The starting design is an 84-residue minibinder against an NAD(P)-binding domain-containing protein from Subsaximicrobium wynnwilliamsii. Every structure and outcome here is computed, and none is confirmed by experiment.

Target sequence: MLTFKIVENRKEKNIKRIISLSGGGLPFPEKDKPKFADKLIRTIMKIVVPKILNDAIKHHEILKSSGLNWTIVRGPRLTNDAKTGTYRVGWVGVNAGMKVSRADLADFILSQVDDEKFNFQMPFVSI

Starting sequence: DNFSDAEFAFAIYALLKTGKKNEKKGLKALKKIEKKLKKILKDPKDRKILKRVIKVLRAYIKKVAKSKDEDLIPDAIFILREIV

Structure prediction before any mutation:
């Protein structure tokens, strides 16, 4: 699970925009519809590698209390395929596939700099 | 309906790697996993799948603790994907 941060100063009220990257193991209960496999994966990770999941949860909680305009982009397995510009945006268990290229994920992340659609949300990006 | 093959493989790998390093810790972790999933999964169909998953994981934790066979973890991941 990998987390980045993109910071941009918004001219209005000096609110900073942040876009982070995480995996499907970080839950977004408001939108996710986890299936058996998702529940198994999350439970195994919580017991076996709790630091990875706990760090992601803590990061989300810090962003929620920060006053920053945040989005946490989540994705499945990353590939090195060429950029297509064509991918699905959904949630865990909702309009979601098994992989996405690093190039297409970067394309989506860049689109979120000025896009308000996923403010304070955690979209799952895949093909 | 395959979601995040890499995360599925990673989770199974992490558990079996724990058991490979220390069988007792692997089996203890598996008991905790089973207990938590029983609280989450109420549907009898899911409970039946859970029993099969736990049985496979227990067997493979014991196998990886005693063997240097590099195919054991990939084999377990393949079998578990067919069950879930």
């Amino acid at each position: 699970m990998l987390t980045f941060k993109i910071v941009e100063n918004r001219k209005e009220k000096n609110i900073k925009r942040i876009i982070s990257l995480s995996g499907g193991g970080l839950p977004f209960p408001e939108k996710d519809k986890p299936k058996f496999a998702d529940k198994l994966i999350r439970t195994i990770m919580k017991i076996v590698v709790p630091k990875i999941l706990n760090d992601a949860i803590k990061h989300h909680e810090i962003l929620k209390s920060s006053g920053l305009n945040w989005t946490i982009v989540r994705g499945p397995r990353l590939t090195n395929d060429a950029k297509t510009g064509t991918y699905r945006v959904g949630w865990v268990g909702v309009n979601a596939g098994m992989k996405v290229s690093r190039a297409d994920l970067a394309d989506f992340i860049l689109s979120q700099v000025d896009d308000e659609k996923f403010n304070f949300q955690m979209p799952f990006v895949s093909i | 309906d395959n979601f995040s093959d890499a995360e599925f493989a990673f989770a199974i790998y992490a558990l079996l790697k724990t058991g490979k390093k220390n069988e007792k810790k692997g089996l203890k972790a598996l008991k905790k996993i089973e207990k938590k999933l029983k609280k989450i999964l109420k549907d009898p169909k899911d409970r039946k799948i859970l029993k099969r998953v736990i049985k496979v994981l227990r067997a493979y934790i014991k196998k990886v603790a005693k063997s240097k066979d590099e195919d054991l973890i990939p084999d377990a991941i393949f079998i578990l994907r067919e069950i879930v």

The binder's first three helices gather around a largely hydrophobic stretch of the target running from Phe36 to Ile52, while its N-terminal loop reaches target Pro76, Arg77 and Met98. Each step alters the template, meaning the best design so far. Substituted residues always belong to the binder, and the residues they touch belong to the target.

The first step puts aspartate in place of Ser4, a loop residue resting on Pro76. How does the variant's predicted binding compare with the template's? It is tighter, and the variant becomes the template. Asp4 keeps the same partner and binder Val84 gains target Ala37, a small difference that does not clearly explain the gain.

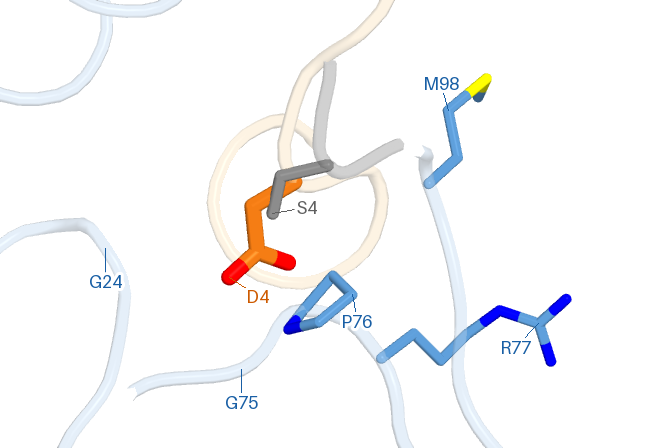
Aspartate in place of Ser4 near target Pro76 and Arg77, with the old side chain gray, the new one orange and target residues blue. Each close-up shows one of several predicted models, with close polar atoms joined by dashes; the discussion ignores those that don't recur across predictions.

True or false: serine in place of Leu41, a loop residue lying against Phe36, changes predicted binding very little. True, and the template stays. Ser41 only grazes Phe36 and Lys39, and binder Val53 loses target Phe36. A new hydrogen bond from the backbone of binder Ile40 to target Lys39 may compensate.

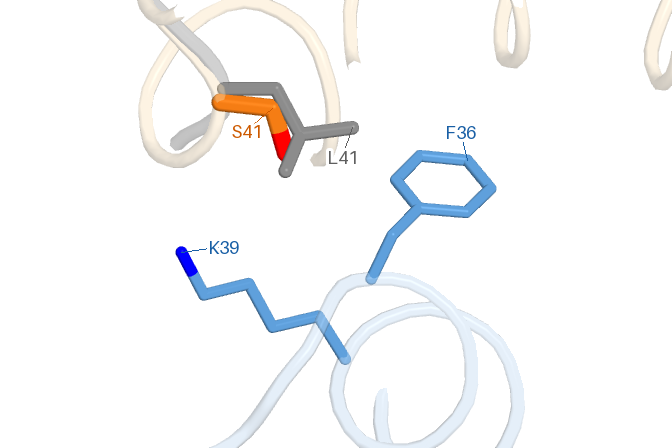
Serine in place of Leu41, with target Phe36 and Lys39.

Imagine glutamate in place of Asp1, which now just brushes Lys35, and histidine in place of Ile33, which meets Thr43, Ile44 and Ile47 from helix 2. How would affinity compare? It is predicted to be far lower, with no reliable placement of the binder. A polar ring probably suits that greasy patch poorly, though neither substitution is tested alone.

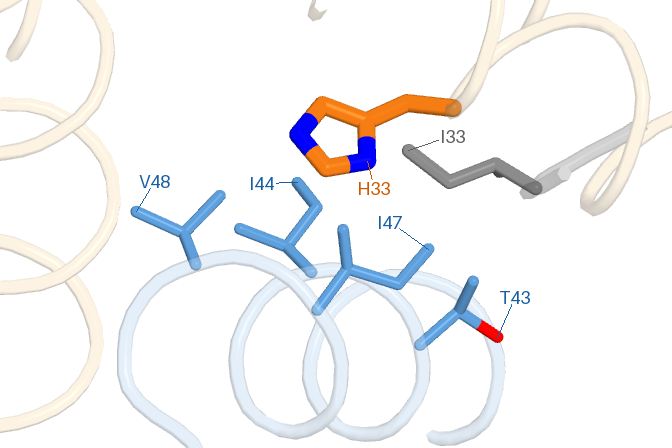
Histidine in place of Ile33, with target Thr43, Ile44 and Ile47.

Does predicted binding go down with tyrosine in place of Asn2, which sits in the N-terminal loop against Ala96 and Gly97? No, it stays level, and Asn2 is retained. Tyr2 finds no lasting partner, suggesting that the old contacts matter little.

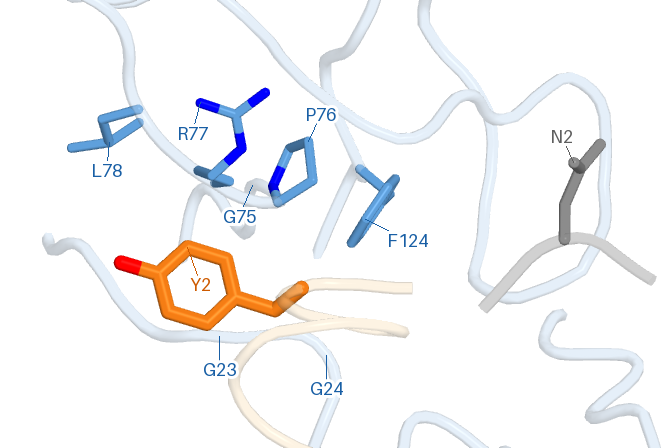
Tyrosine in place of Asn2 near target Pro76 and Arg77, with the old binder laid onto the new pose.

The C-terminal Val84 touches Phe36 and Ala37. How does a variant with leucine in its place bind? In the model, much as the template does. Leu84 keeps Phe36 and lets go of Ala37, so a slightly longer aliphatic chain seems to add nothing.

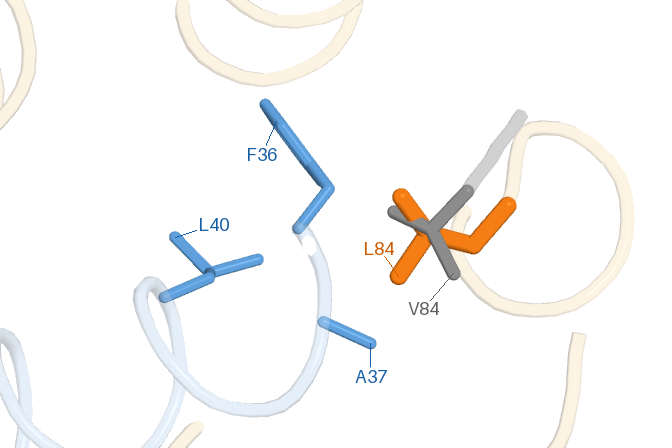
Leucine in place of Val84, with target Phe36 and Ala37.

True or false: predicted binding changes little with phenylalanine in place of both Val84 and Leu37, a helix 2 residue touching Lys39, Leu40 and Thr43. False; it deteriorates. Phe37 adds Phe36, while Phe84 moves to Ala37, Ile41 and Met98. The binder shifts, and its Phe3, Asp4 and Asp5 lose contacts, so the two rings together may be too bulky.

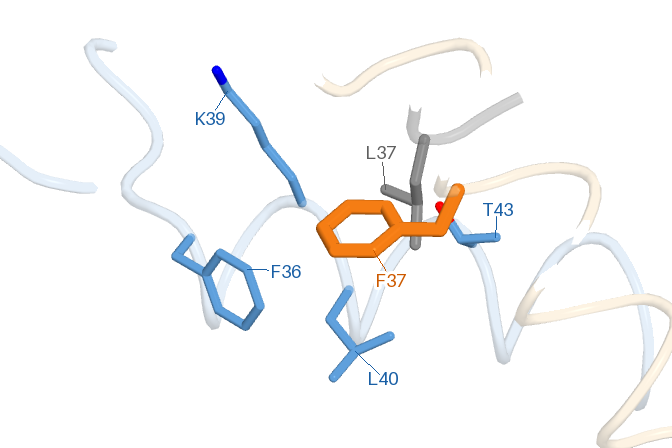
Phenylalanine in place of Leu37, with target Phe36, Lys39, Leu40 and Thr43.

Suppose there is leucine in place of Phe3, a loop residue against Ala37, and glutamine in place of Glu7, which hydrogen-bonds from helix 1 to the Gly25 backbone. What happens to predicted affinity? It is lower. Gln7 keeps the bond and adds Gly23 and Ile41, but Leu3 makes only glancing contacts, and binder Asp4 and Val84 each lose a partner. Removing the ring may unsettle the loop, though this is not isolated.

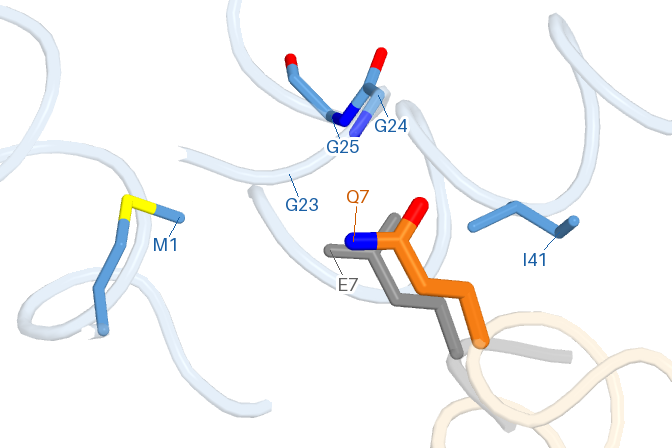
Glutamine in place of Glu7, with target Gly23, Gly25 and Ile41.

Does predicted binding fall when glutamine in place of Glu7 comes with proline in place of Asp5, a loop residue on Met98? No, it holds steady, and neither is kept. Pro5 still meets Met98, Gln7 only skims its neighbours, and binder Lys36 loses target Ile47. This points tentatively to Leu3 as the previous step's problem.

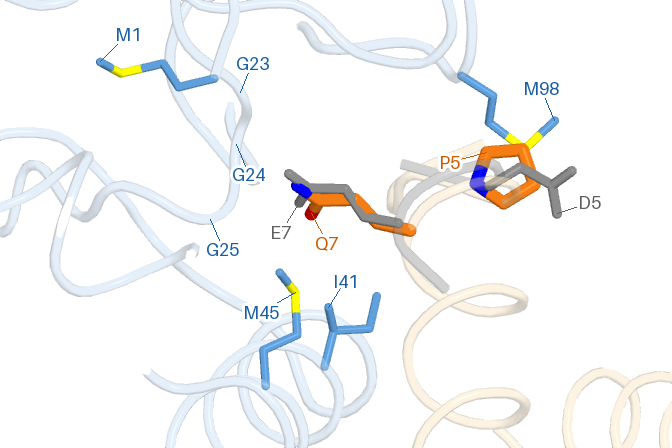
Glutamine in place of Glu7 and proline in place of Asp5, with target Gly25 and Met98.

How does isoleucine in place of Glu7, the partner of the Gly25 backbone, compare with the template? Predicted binding is about the same. Ile7 cannot make the side-chain hydrogen bond but leans on Ile41 and Met45, apparently an even trade of polar for hydrophobic contact.

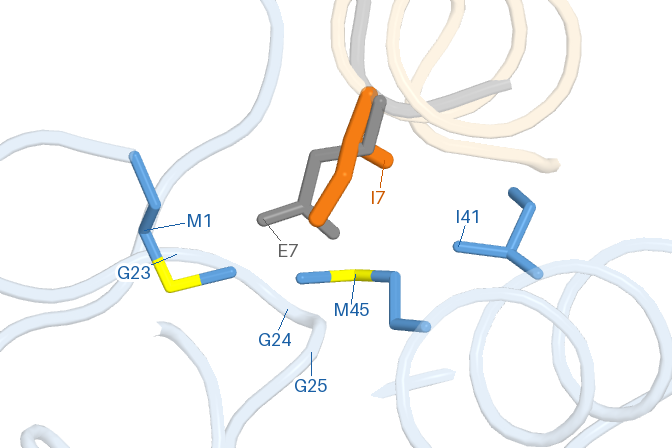
Isoleucine in place of Glu7, with target Gly25, Ile41 and Met45.

True or false: little changes with alanine in place of Leu15, which touches Val48 from helix 1, and isoleucine in place of Leu41, beside Phe36. False; predicted binding deteriorates sharply, and the model cannot settle on a placement. Since position 41 tolerates serine, losing Leu15's hydrophobic bulk is the likelier cause, although branched isoleucine could bring its own strain.

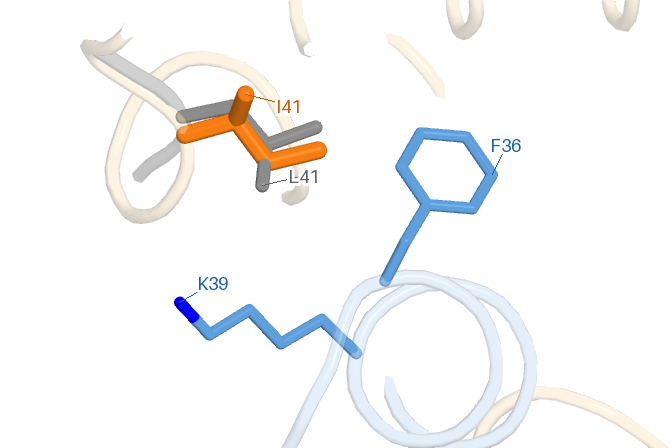
Isoleucine in place of Leu41 by target Phe36 and Lys39, with the variant laid onto the earlier design's pose.

Imagine glutamine in place of Glu7, at Gly25, together with lysine in place of Ile49, which meets Phe36 from helix 3. How would affinity compare? It is predicted to be higher, and both substitutions enter the template. Gln7 keeps the backbone bond and touches Gly23, while Lys49 stays against Phe36, probably through the hydrocarbon part of its side chain. These similar contacts leave the gain unexplained, and neither substitution can be credited alone.

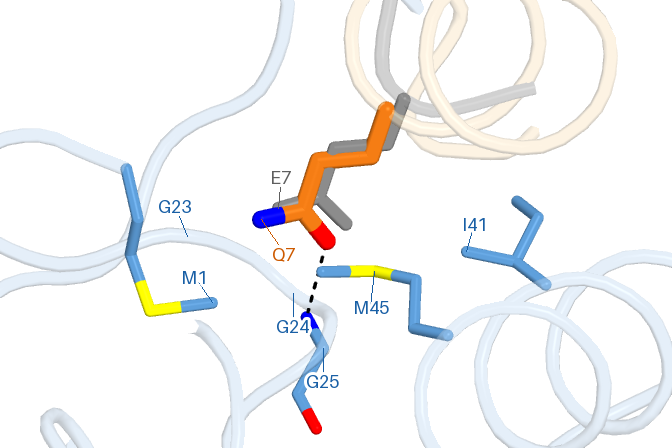
Glutamine in place of Glu7, with target Gly23, Gly24 and Gly25.

Does predicted binding go down with aspartate in place of Ala6, a loop residue on Arg77, and glutamate in place of Ala14, which grazes Val48 and Val49 from helix 1? No, it goes up, and this variant becomes the template. Asp6 stays on Arg77 and Glu14 reaches Val49. Binder Asp5 gains a backbone-to-backbone hydrogen bond with target Leu78 and a salt bridge with Arg102, and binder Gln7 bonds to the target's Gly24 backbone, while binder Asn2 and Phe3 lose contacts. An acidic loop plausibly suits the two target arginines, but the substitutions are not separated.

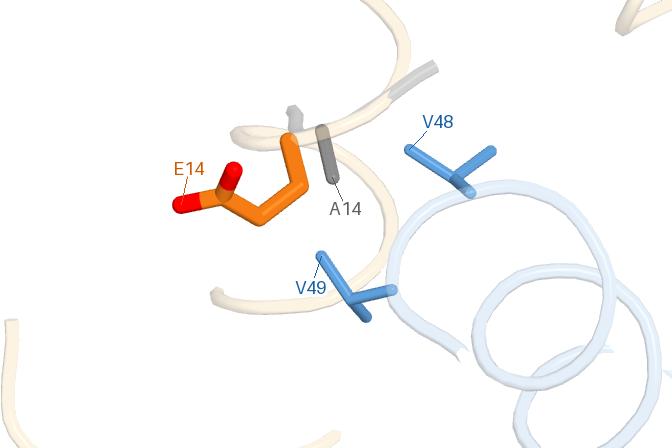
Glutamate in place of Ala14, with target Val48 and Val49.

Asp4 now touches Met1 and hydrogen-bonds to the Leu2 backbone. How does a variant with lysine in its place bind? Much like the template, by prediction. Lys4 hardly reaches Leu2, so neither the bond nor the negative charge appears essential.

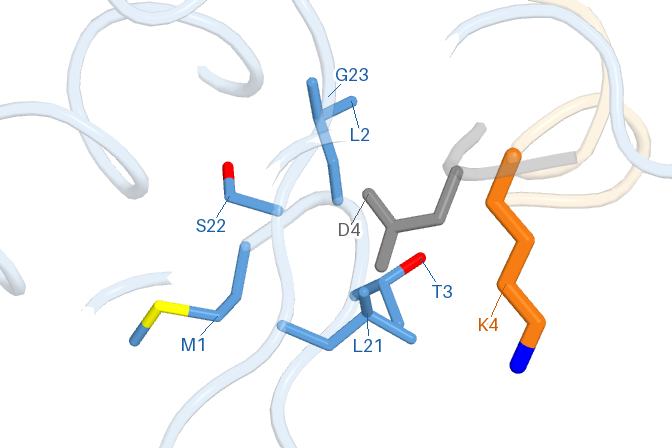
Lysine in place of Asp4, with target Met1 and Leu2.

True or false: predicted binding changes little with glutamine in place of Asp4, at Met1 and Leu2, and lysine in place of Asp6, at Arg77. False; it deteriorates greatly. Gln4 bonds to Asp38, Lys6 has no stable partner, binder Asp5 loses both its Leu78 and Arg102 links, and binder Gln7 leaves target Gly23. Given the tolerance at position 4, repulsion between Lys6 and target Arg77 is the likelier cause.

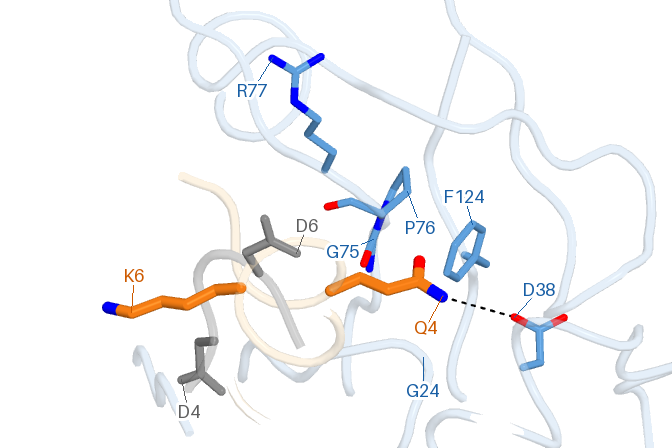
Glutamine in place of Asp4 and lysine in place of Asp6 near target Asp38 and Arg77, with the old binder laid onto the new pose.

Picture valine in place of Ile33, against Thr43, Ile44 and Ile47, and alanine in place of Ile83, a helix 4 residue with no regular partner. How would affinity compare? It is predicted to be comparable, so the template stands. Val33 keeps all three partners, Ala83 stays clear, and binder Leu15 gains target Ile44. A smaller branched hydrophobe seems sufficient at position 33.

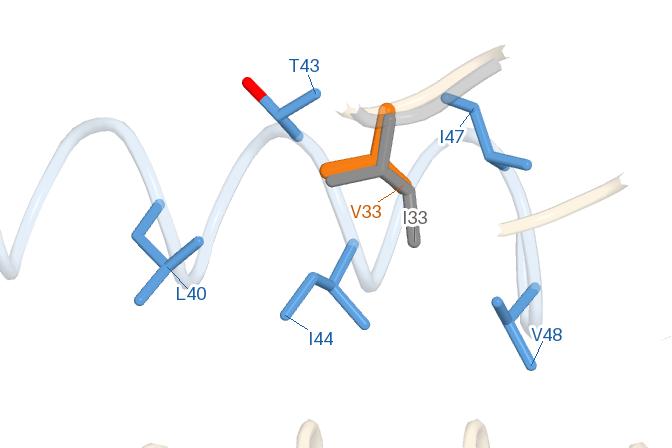
Valine in place of Ile33, with target Thr43, Ile44 and Ile47.

Does predicted binding drop with leucine in place of Asp4, at Met1 and Leu2, and glutamine in place of Phe10, which lies on Ile52 from helix 1? No, it stays level. Leu4 settles against Leu2, Leu21 and Ser22, while Gln10 merely brushes Met45. New hydrophobic contact may offset the lost ring, or both positions may be permissive.

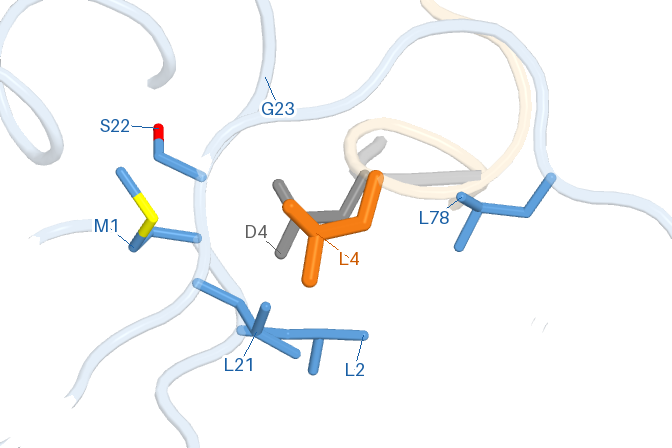
Leucine in place of Asp4, with target Leu2, Leu21 and Ser22.

How does the binder fare with leucine in place of Phe10, on Ile52, and glutamine in place of Glu14, on Val49? Its modelled binding matches the template's. Leu10 scarcely reaches Ile52 and Gln14 keeps Val49, suggesting that neither the ring nor the charge is crucial.

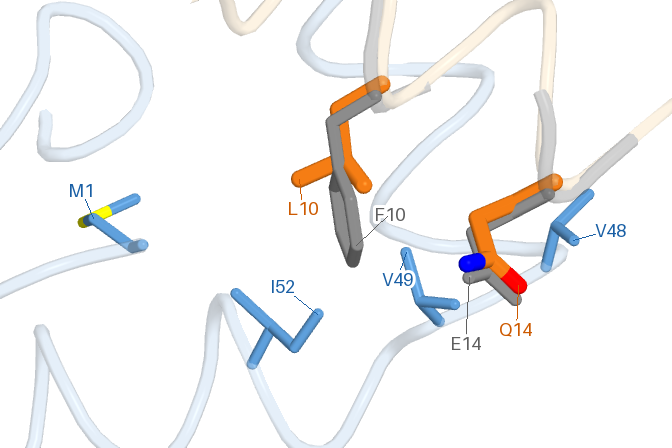
Glutamine in place of Glu14 and leucine in place of Phe10, with target Val49 and Ile52.

True or false: in helix 2, isoleucine in place of Ala29, which skims Ile47, and valine in place of Ile40, which touches Lys39, change predicted binding very little. True. Ile29 only grazes Ile47 and Val48, Val40 draws back from Lys39, and binder Ile33 loses target Thr43. Both substituted positions seem peripheral.

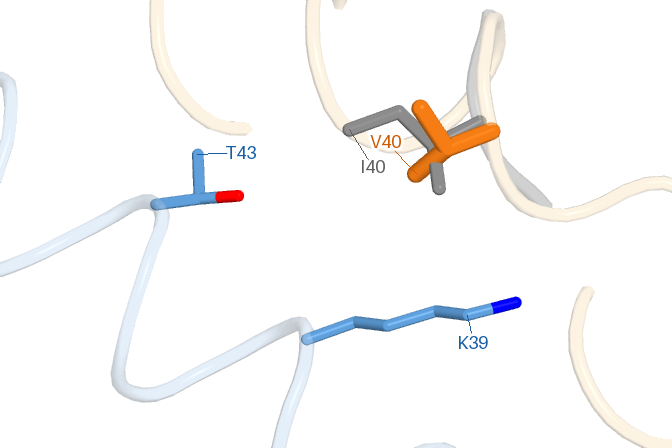
Valine in place of Ile40, with target Lys39 and Thr43.

Imagine leucine in place of Phe8, on Ile41 from helix 1, and glutamate in place of Asp46, on Phe36 from helix 3. How would affinity compare? It is predicted to be lower. Both keep their partners, Glu46 adds a salt bridge with Lys39, and binder Gln7 gains target Ile41, but binder Asp5 loses its bond to target Leu78. The smaller Leu8 may support the neighbouring loop less well, though either substitution could be responsible.

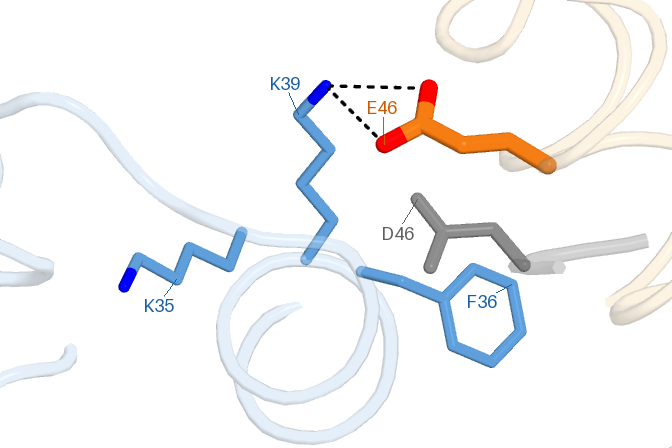
Glutamate in place of Asp46, with target Phe36 and Lys39.

The best design overall carries Asp4, Asp6, Gln7, Glu14 and Lys49. It is predicted to bind far better than the starting design, with a confidently modelled interface.

Final sequence: DNFDDDQFAFAIYELLKTGKKNEKKGLKALKKIEKKLKKILKDPKDRKKLKRVIKVLRAYIKKVAKSKDEDLIPDAIFILREIV

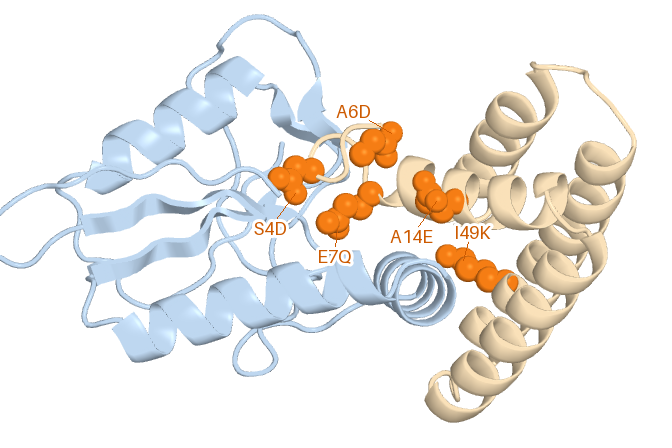
The whole final complex, with the target pale blue, the binder pale orange and side chains that differ from the start as orange spheres.

The predictions favor hydrophobic cover for the target's Phe36 to Ile52 stretch, supplied by binder Phe8, Ala11, Leu15, Ile33 or Val33, Leu37, Leu50 and Val53. They also favor an acidic N-terminal loop, with binder Asp6 at target Arg77 and binder Asp5 tied to target Leu78 and Arg102, followed by binder Gln7 bonding to the backbone of the target's glycine loop. Binder positions 2, 4, 10, 29 and 40 look forgiving.

The substitutions to avoid, each implicated only as part of a pair, are histidine at binder position 33, alanine at 15, lysine at 6, leucine for the rings at 3 or 8, and phenylalanine at both 37 and 84. An added contact or salt bridge is not favored when the binder's N-terminal loop loses its hold in exchange.